The target was a putative pterin-4-alpha-carbinolamine dehydratase. Its binding site comprised one face of a helix and a neighboring strand with backbone groups available for pairing.

Target sequence: MSEQLTAEAINAALADLPDWKYLEGLVTVYKTSTAADALALIAAIGRIAEEQNHHPDLEWRYNRVFLRYVSHDAGGQVTQRDLAAAKAVSETTAGKGATAQPERYPAS

The starting design was an 81-residue minibinder: MRLTPSAEQERRGDRVRLTIFLRDDDGEEYRLDLELRVGSNFGMNLRVRDYDDDDKAYRLRIRYDADDDRFRVRVYDDDDN

Computed backbone of the complex, before any changes:
């Protein structure tokens, strides 16, 4: 069962997820060297989403990938599934030359 | 600007390898390689360029067509809602 997490619990978990921040979801932006590299990253993220059956909101802008994880079946709140997904994405991106810039994810 | 999709797909067991090509009006072509379970759906927002004035937002949608046993790839203009 999905369980909604408090903001305090989310922020505590984010201590181990420096790529991500809490902004009405778990969000980040990955910057790559090229648009082609951004698409390769999207492909890897898509593979994770298919394996977990849990998909982020994705946006591709040239050499940047915007990601937002929420659990829509939990009323758009963050759950443990979102945290697990964010962790898997961070682990996959670590060897691919992408720079996490969560501060660049736009507020609303 | 217009973003024109095309795709090749190959069934590999319970998954389909999709190679999606996206071509913009400047002649640039981008490649997205996905592997989706039969019956899965995929979507994302697209902006080919990081410019405000000439960039359009698009949505990429990938849906499995069970009748034809294949995925269909479409790109929608934001104005096409």
């Amino acid at each position: 069962m999905s369980e909604q997490l408090t903001a305090e619990a989310i922020n505590a978990a984010l201590a181990d997820l420096p790529d991500w921040k809490y902004l009405e979801g778990l969000v980040t932006v990955y910057k790559t060297s090229t648009a082609a590299d951004a698409l390769a990253l999207i492909a890897a993220i898509g593979r994770i989403a298919e394996e977990q059956n849990h998909h982020p909101d994705l946006e591709w802008r040239y050499n940047r990938v915007f990601l937002r994880y929420v659990s829509h079946d939990a009323g758009g709140q963050v759950t443990q599934r979102d945290l697990a997904a964010a962790k898997a994405v961070s682990e996959t991106t670590a060897g691919k030359g992408a720079t996490a810039q969560p501060e660049r994810y736009p507020a609303s | 600007m217009r973003l024109t999709p095309s795709a090749e797909q190959e069934r590999r067991g319970d998954r389909v390898r999709l190679t999606i090509f996206l071509r913009d009006d400047d002649g640039e072509e981008y490649r997205l390689d996905l592997e989706l379970r039969v019956g899965s759906n995929f979507g994302m927002n697209l902006r080919v360029r990081d410019y405000d004035d000439d960039d359009k937002a698009y949505r990429l949608r990938i849906r499995y067509d069970a009748d034809d046993d294949r995925f269909r790839v479409r790109v929608y203009d934001d104005d096409d809602n």

In the starting complex, Tyr30 and Leu32 on the binder's third strand covered a nonpolar patch formed by target Ala35, Leu39, Ile42, Ala43 and Trp60. Binder Leu36, Arg37 and Ser40 surrounded target Glu50, while the binder's short helix and fourth strand ran alongside target residues Leu58 to Tyr62. All structures and effects described here were computed predictions, with no experimental testing. Each trial modified the best design so far, termed the parent, and only improvements were carried forward.

When leucine in place of Tyr30 was introduced into the parent in trial 1, predicted binding declined. The tyrosine had rested against target Ala35, Leu39 and Trp60, whereas leucine reached only the latter two. Nonpolar character alone was apparently insufficient, and the longer aromatic side chain probably covered the patch better.

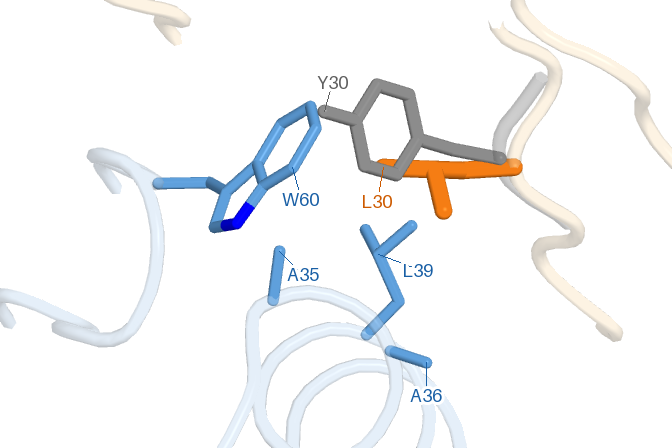
Leucine in place of Tyr30 is shown with target Ala35, Ala36, Leu39 and Trp60, with the old side chain gray, the new one orange and target residues blue. In every panel, a dashed line is a polar contact in that particular model; the text counts only contacts that most of the models share.

Trial 2 combined tyrosine in place of Asp33 with methionine in place of Arg49, and the predicted change in binding was negligible. Either residue at position 33, on the third strand, merely grazed target Ala43. On the fourth strand, methionine made fuller contact with target Tyr62 than arginine had, without evident benefit.

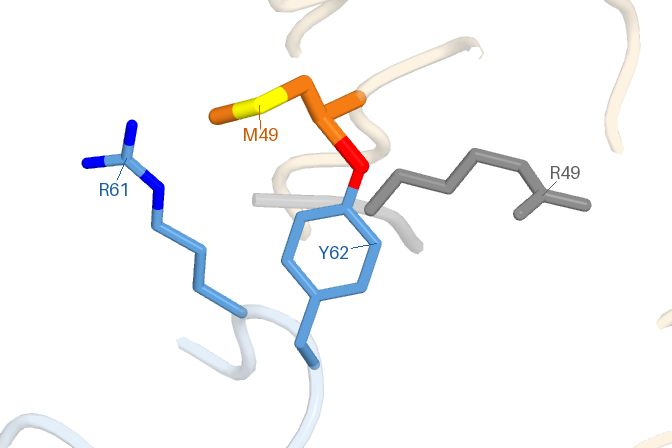
Methionine in place of Arg49 is shown with target Arg61 and Tyr62.

In trial 3, alanine in place of Tyr30 and isoleucine in place of Leu36 gave what was predicted to be a far worse binder. Alanine retained only target Trp60, and isoleucine lost steady contact with target Glu50. The binder shifted, forming some new contacts but breaking the salt bridge from its Arg37 to target Glu50. Uncovering the nonpolar patch probably contributed, although the two substitutions were not separated.

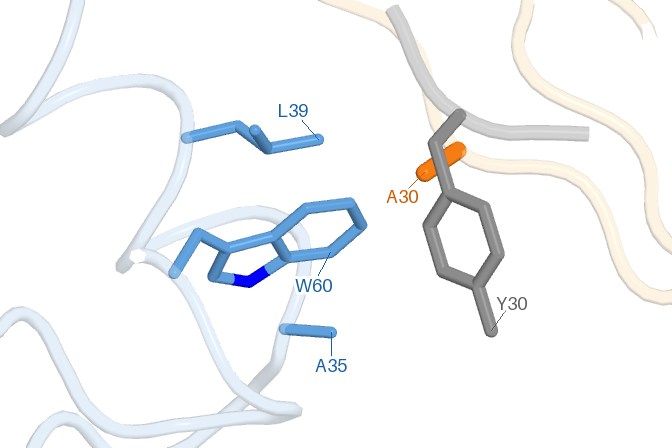
Alanine in place of Tyr30 is shown with target Ala35, Leu39 and Trp60.

Once glutamine was put in place of Leu32 in trial 4, the binder was expected to grip the target far more loosely than the parent did. Leucine had nestled among target Leu39, Ile42 and Ala43, and the variant could not be placed reliably on the target. Burying a polar amide among side chains that offer no hydrogen bonds was the likely cost.

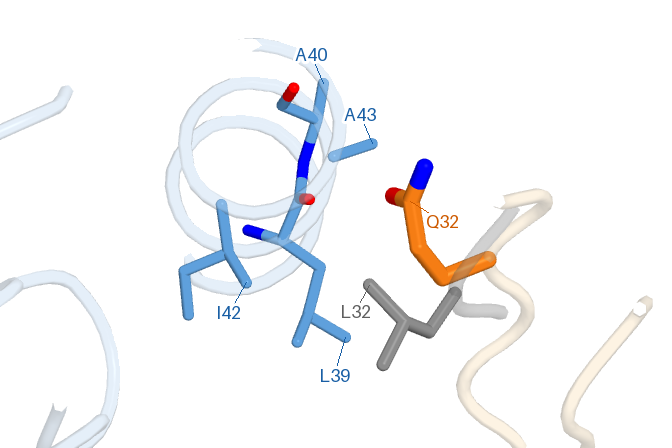
Glutamine in place of Leu32 is overlaid on the earlier design's pose, with target Leu39, Ala40, Ile42 and Ala43.

For trial 5, histidine in place of Asn45 with methionine in place of Arg47, the prediction was essentially no change. Histidine, in the binder's helix, preserved the backbone hydrogen bonds to target Leu58 and Trp60. Methionine, on the fourth strand, kept the backbone bond to target Trp60 but lost that to Tyr62 and the salt bridge with Glu59. Removing a positive charge from beside target Arg61 may have compensated.

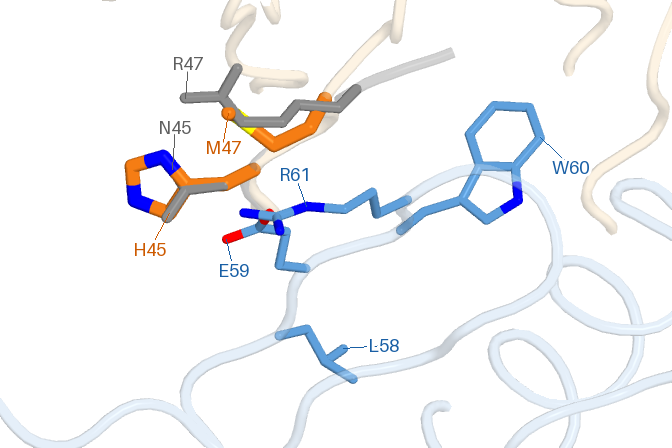
Histidine in place of Asn45 and methionine in place of Arg47 are shown with target Leu58, Glu59, Trp60 and Arg61.

When trial 6 introduced phenylalanine in place of Leu34 and isoleucine in place of Asn41, predicted binding declined sharply. Both original residues had touched the target only lightly, as did the new isoleucine in the helix. Phenylalanine, on the third strand, settled against target Ala43, while binder Leu32 lost that contact and binder Phe42 moved from target Leu58 to His55. The larger ring may have crowded its neighbors, but its effect was not isolated.

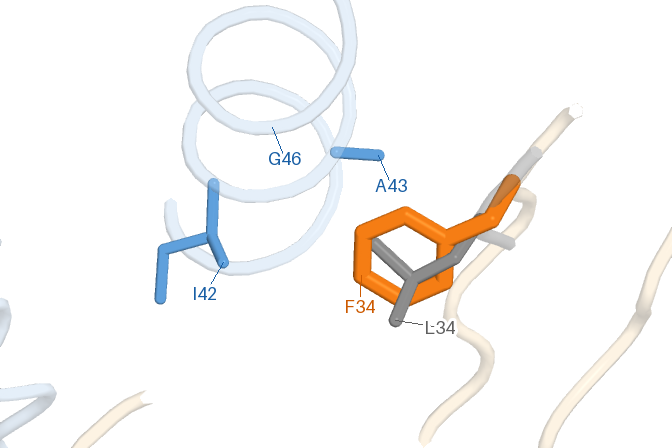
Phenylalanine in place of Leu34 is shown with target Ile42, Ala43 and Gly46.

In trial 7, the computed change in binding for leucine in place of Phe42 was a large decrease. The ring had extended from the binder's helix onto target Leu58, whereas leucine only brushed target His55. Binder Leu32 also lost target Ala43, although binder Asp50 gained target Tyr62. The reach and flat surface of phenylalanine therefore appeared important.

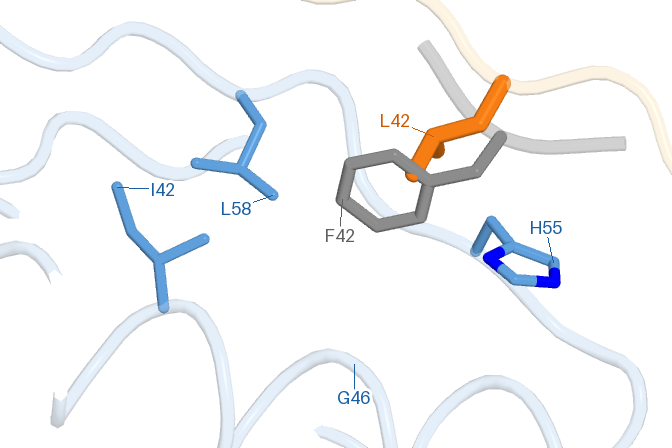
Leucine in place of Phe42 is shown with target Ile42, Gly46, His55 and Leu58.

Histidine in place of Met44, in trial 8, yielded a design predicted to be a better binder. Methionine, in the helix, had lain against target Ile42 and Leu58, yet histidine made no persistent contact. Instead, the adjoining segment slid along the target strand. Binder Leu46 moved from target Trp60 to Leu58, binder Arg47 gained a backbone hydrogen bond with Leu58, and binder Asn45 gave up its bond with Trp60. Binder Phe42 also reached target Gly46. The benefit probably arose from this altered strand pairing, and the variant became the parent.

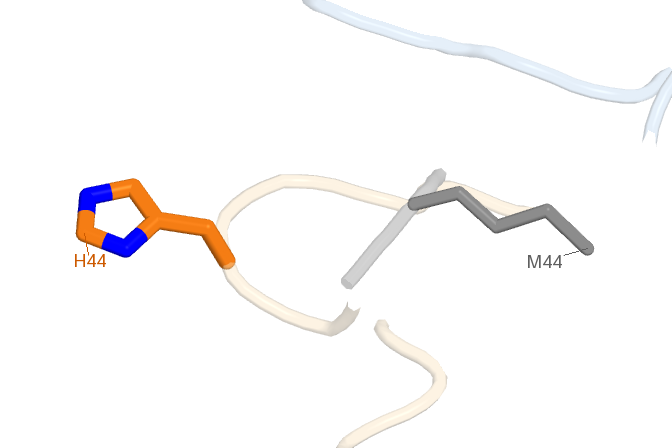
Histidine in place of Met44 is shown with the old binder overlaid on the new pose.

Once trial 9 put phenylalanine in place of Tyr51 and serine in place of Asp53, the binder was expected to hold the target more tightly than the parent did. In the loop after the fourth strand, tyrosine had contacted target Tyr62 and made a backbone hydrogen bond to target Arg61. Phenylalanine lay against target Trp60, Arg61 and Tyr62, perhaps because a ring without a hydroxyl was easier to bury. Position 53 only skimmed target Arg61 before and after. Both substitutions were carried forward.

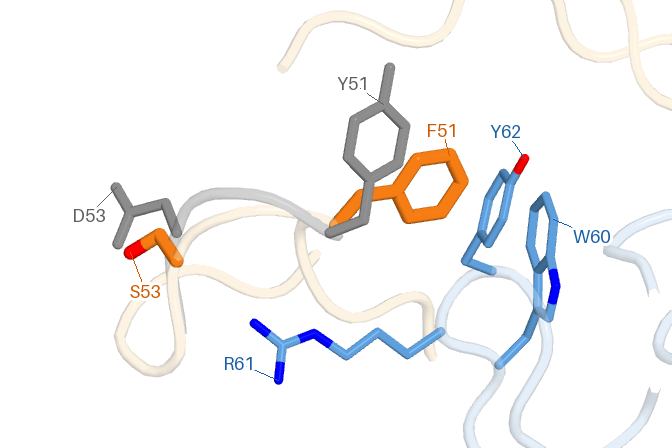
Phenylalanine in place of Tyr51 and serine in place of Asp53 are shown with target Trp60, Arg61 and Tyr62.

For trial 10, arginine in place of Glu28 with aspartate in place of Phe51, the prediction was a large loss. Position 28, on the third strand, had no lasting target contact in either form. Aspartate kept target Tyr62 but lost Trp60 and Arg61, suggesting that a small carboxylate could not replace the ring even near a positive charge.

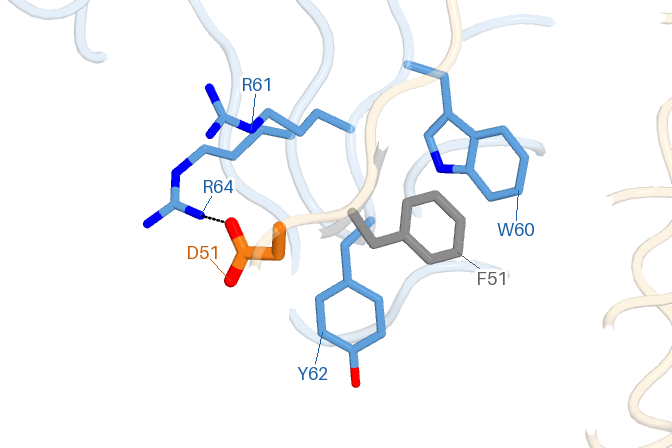
Aspartate in place of Phe51 is shown with target Trp60, Arg61, Tyr62 and Arg64.

When glycine in place of Met1 and proline in place of Asp54 entered the parent in trial 11, predicted binding held steady. The terminal residue remained uninvolved, and loop position 54 exchanged a salt bridge with target Arg61 for packing against it. Binder Leu3 gained contact with target Trp60, and binder Phe51 a backbone hydrogen bond to target Arg61, possibly offsetting the lost charge pair.

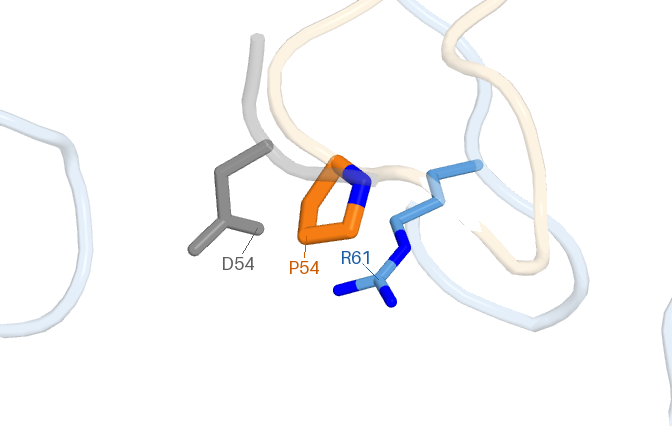
Proline in place of Asp54 is shown with target Arg61.

In trial 12, the modelled change in binding for phenylalanine in place of Arg49 and tyrosine in place of Asp54 was a large decrease. In this parent, Arg49 formed a salt bridge with target Glu59, and Asp54 one with target Arg61. Both disappeared, although position 49 kept its packing and backbone bond, and binder Tyr30 also lost target Leu39. Losing both bridges may have been costly. The tolerated replacement of Arg49 in trial 2 had preceded its engagement with Glu59.

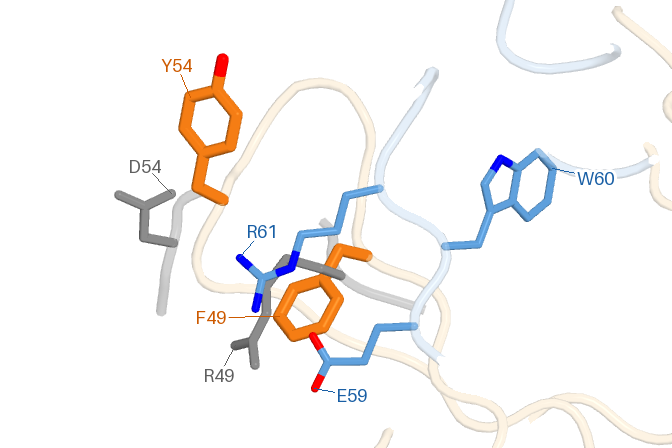
Phenylalanine in place of Arg49 and tyrosine in place of Asp54 are shown with target Glu59, Trp60 and Arg61.

Isoleucine in place of Leu46, in trial 13, was predicted to be a roughly neutral substitution. Both isomers leaned from the fourth strand onto target Leu58, so this contact seemed indifferent to where the side chain branched.

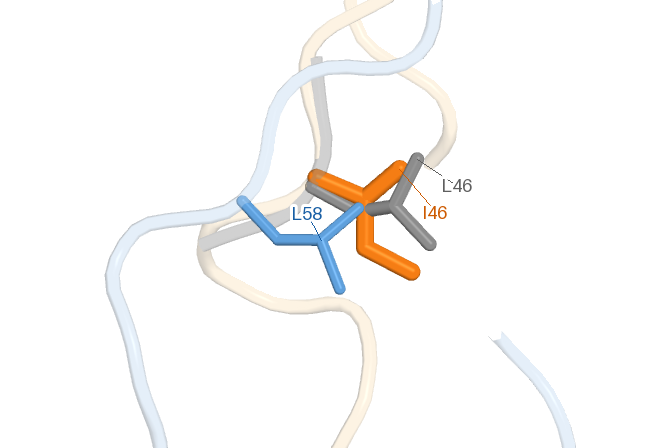
Isoleucine in place of Leu46 is shown with target Leu58.

Once arginine alone was put in place of Glu28 in trial 14, the binder was expected to grip about as tightly as the parent. Neither residue engaged the target steadily, although binder Leu32 and Arg37 lost packing against target Leu39 and Glu50, respectively. This result implicated the aspartate at position 51 in the loss in trial 10.

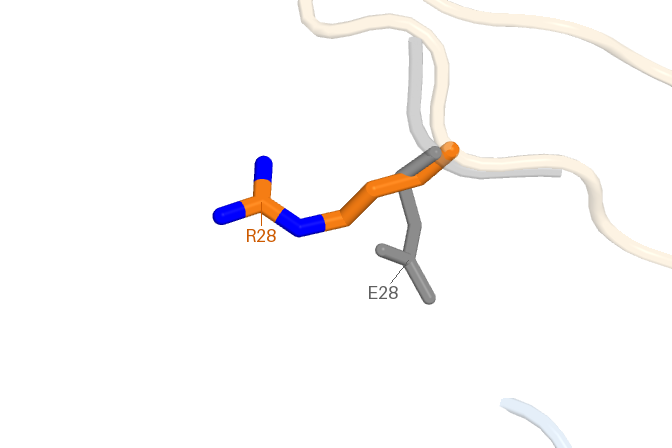
Arginine in place of Glu28 is shown with no target residue near enough to draw.

For trial 15, glutamate in place of Tyr30 with glutamine in place of Arg49, the computed outcome was a large loss, and no dependable binding arrangement emerged. The substitutions removed both the ring covering target Ala35, Leu39 and Trp60 and the charge paired with target Glu59. A carboxylate probably suited the nonpolar patch poorly, though either substitution could have contributed.

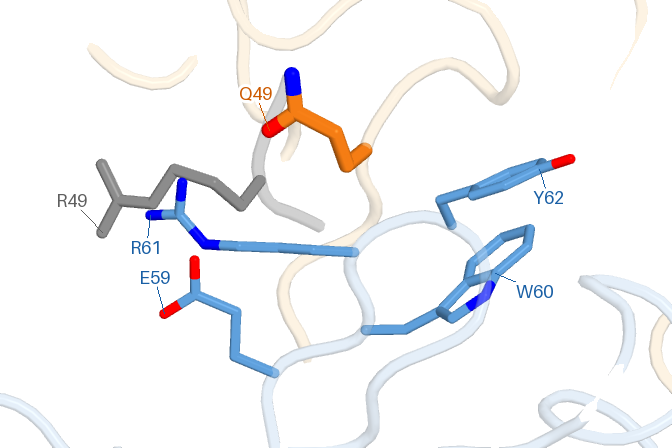
Glutamine in place of Arg49 is shown with target Glu59, Trp60, Arg61 and Tyr62.

When trial 16 introduced lysine in place of Arg37 and aspartate in place of Ser53, predicted binding stayed about level. Lysine preserved the hydrogen bonds to target Glu50 that involved backbone atoms, but lost the salt bridge, the packing and a bond to target Asn53. Position 53 remained marginal, and binder Phe51 gained a backbone bond to target Arg61. Tolerance of the restored aspartate suggested that phenylalanine had supplied most of the gain in trial 9.

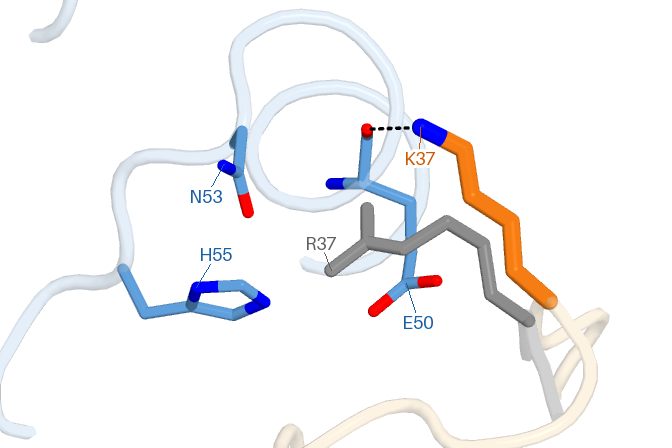
Lysine in place of Arg37 is shown with target Glu50, Asn53 and His55.

In trial 17, proline in place of Arg47 and serine in place of Asp54 produced a design predicted to bind far worse. Backbone bonds from position 47 to target Leu58 and Trp60 vanished, as did the salt bridge to target Arg61. The binder shifted, and its Tyr30, Leu32 and Phe42 each lost packing. Proline lacks an amide hydrogen and plausibly disrupted strand pairing, particularly as earlier replacements at both positions had been tolerated.

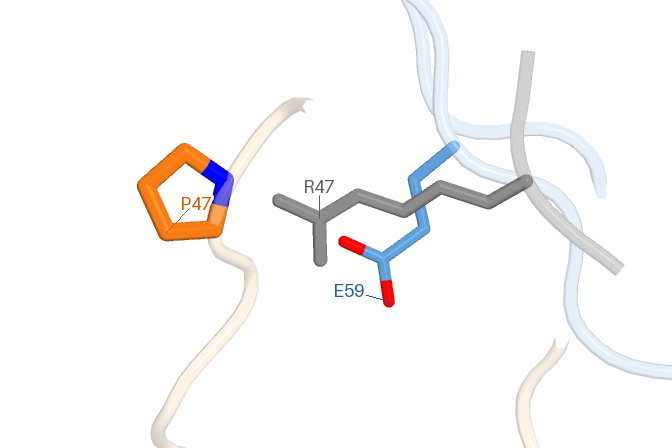
Proline in place of Arg47 is shown with target Glu59, with the old binder overlaid on the new pose.

The best design came from trial 9, with histidine in place of Met44, phenylalanine in place of Tyr51 and serine in place of Asp53. It had a confidently modelled interface and was predicted to bind far better than the starting design.

Final sequence: MRLTPSAEQERRGDRVRLTIFLRDDDGEEYRLDLELRVGSNFGHNLRVRDFDSDDKAYRLRIRYDADDDRFRVRVYDDDDN

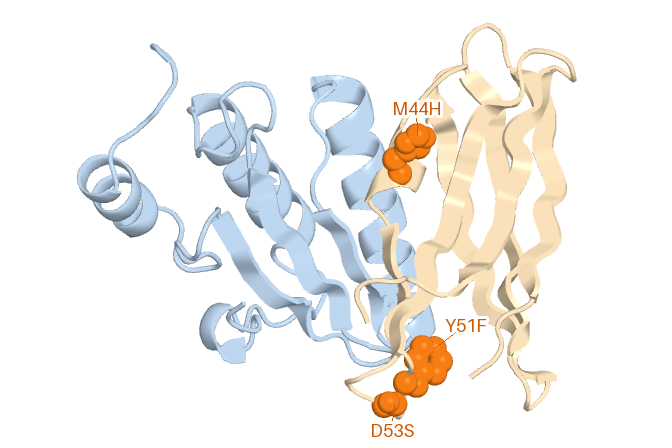
The final complex is shown with the target pale blue, the binder pale orange and side chains that differ from the start as orange spheres.

Overall, the predictions favored nonpolar coverage of the target helix combined with backbone pairing along the target strand. The preferred binder side chains were an aromatic ring at position 30 over target Ala35, Leu39 and Trp60, leucine at 32 among target Leu39, Ile42 and Ala43, and phenylalanine at 42 against target Gly46 and His55. Phenylalanine was also favored at 51, spanning target Trp60 to Tyr62, and either leucine or isoleucine served at 46. Binder positions 45, 47 and 49 supplied the pairing, in an arrangement apparently promoted by histidine at 44. Arginine at 49 and aspartate at 54 complemented target Glu59 and Arg61, although the salt bridges at 54 and 37 each appeared dispensable. The predictions disfavored smaller or polar residues at the main packing positions, as well as variants with added bulk at 34, proline within the paired strand, or loss of both salt bridges to that strand.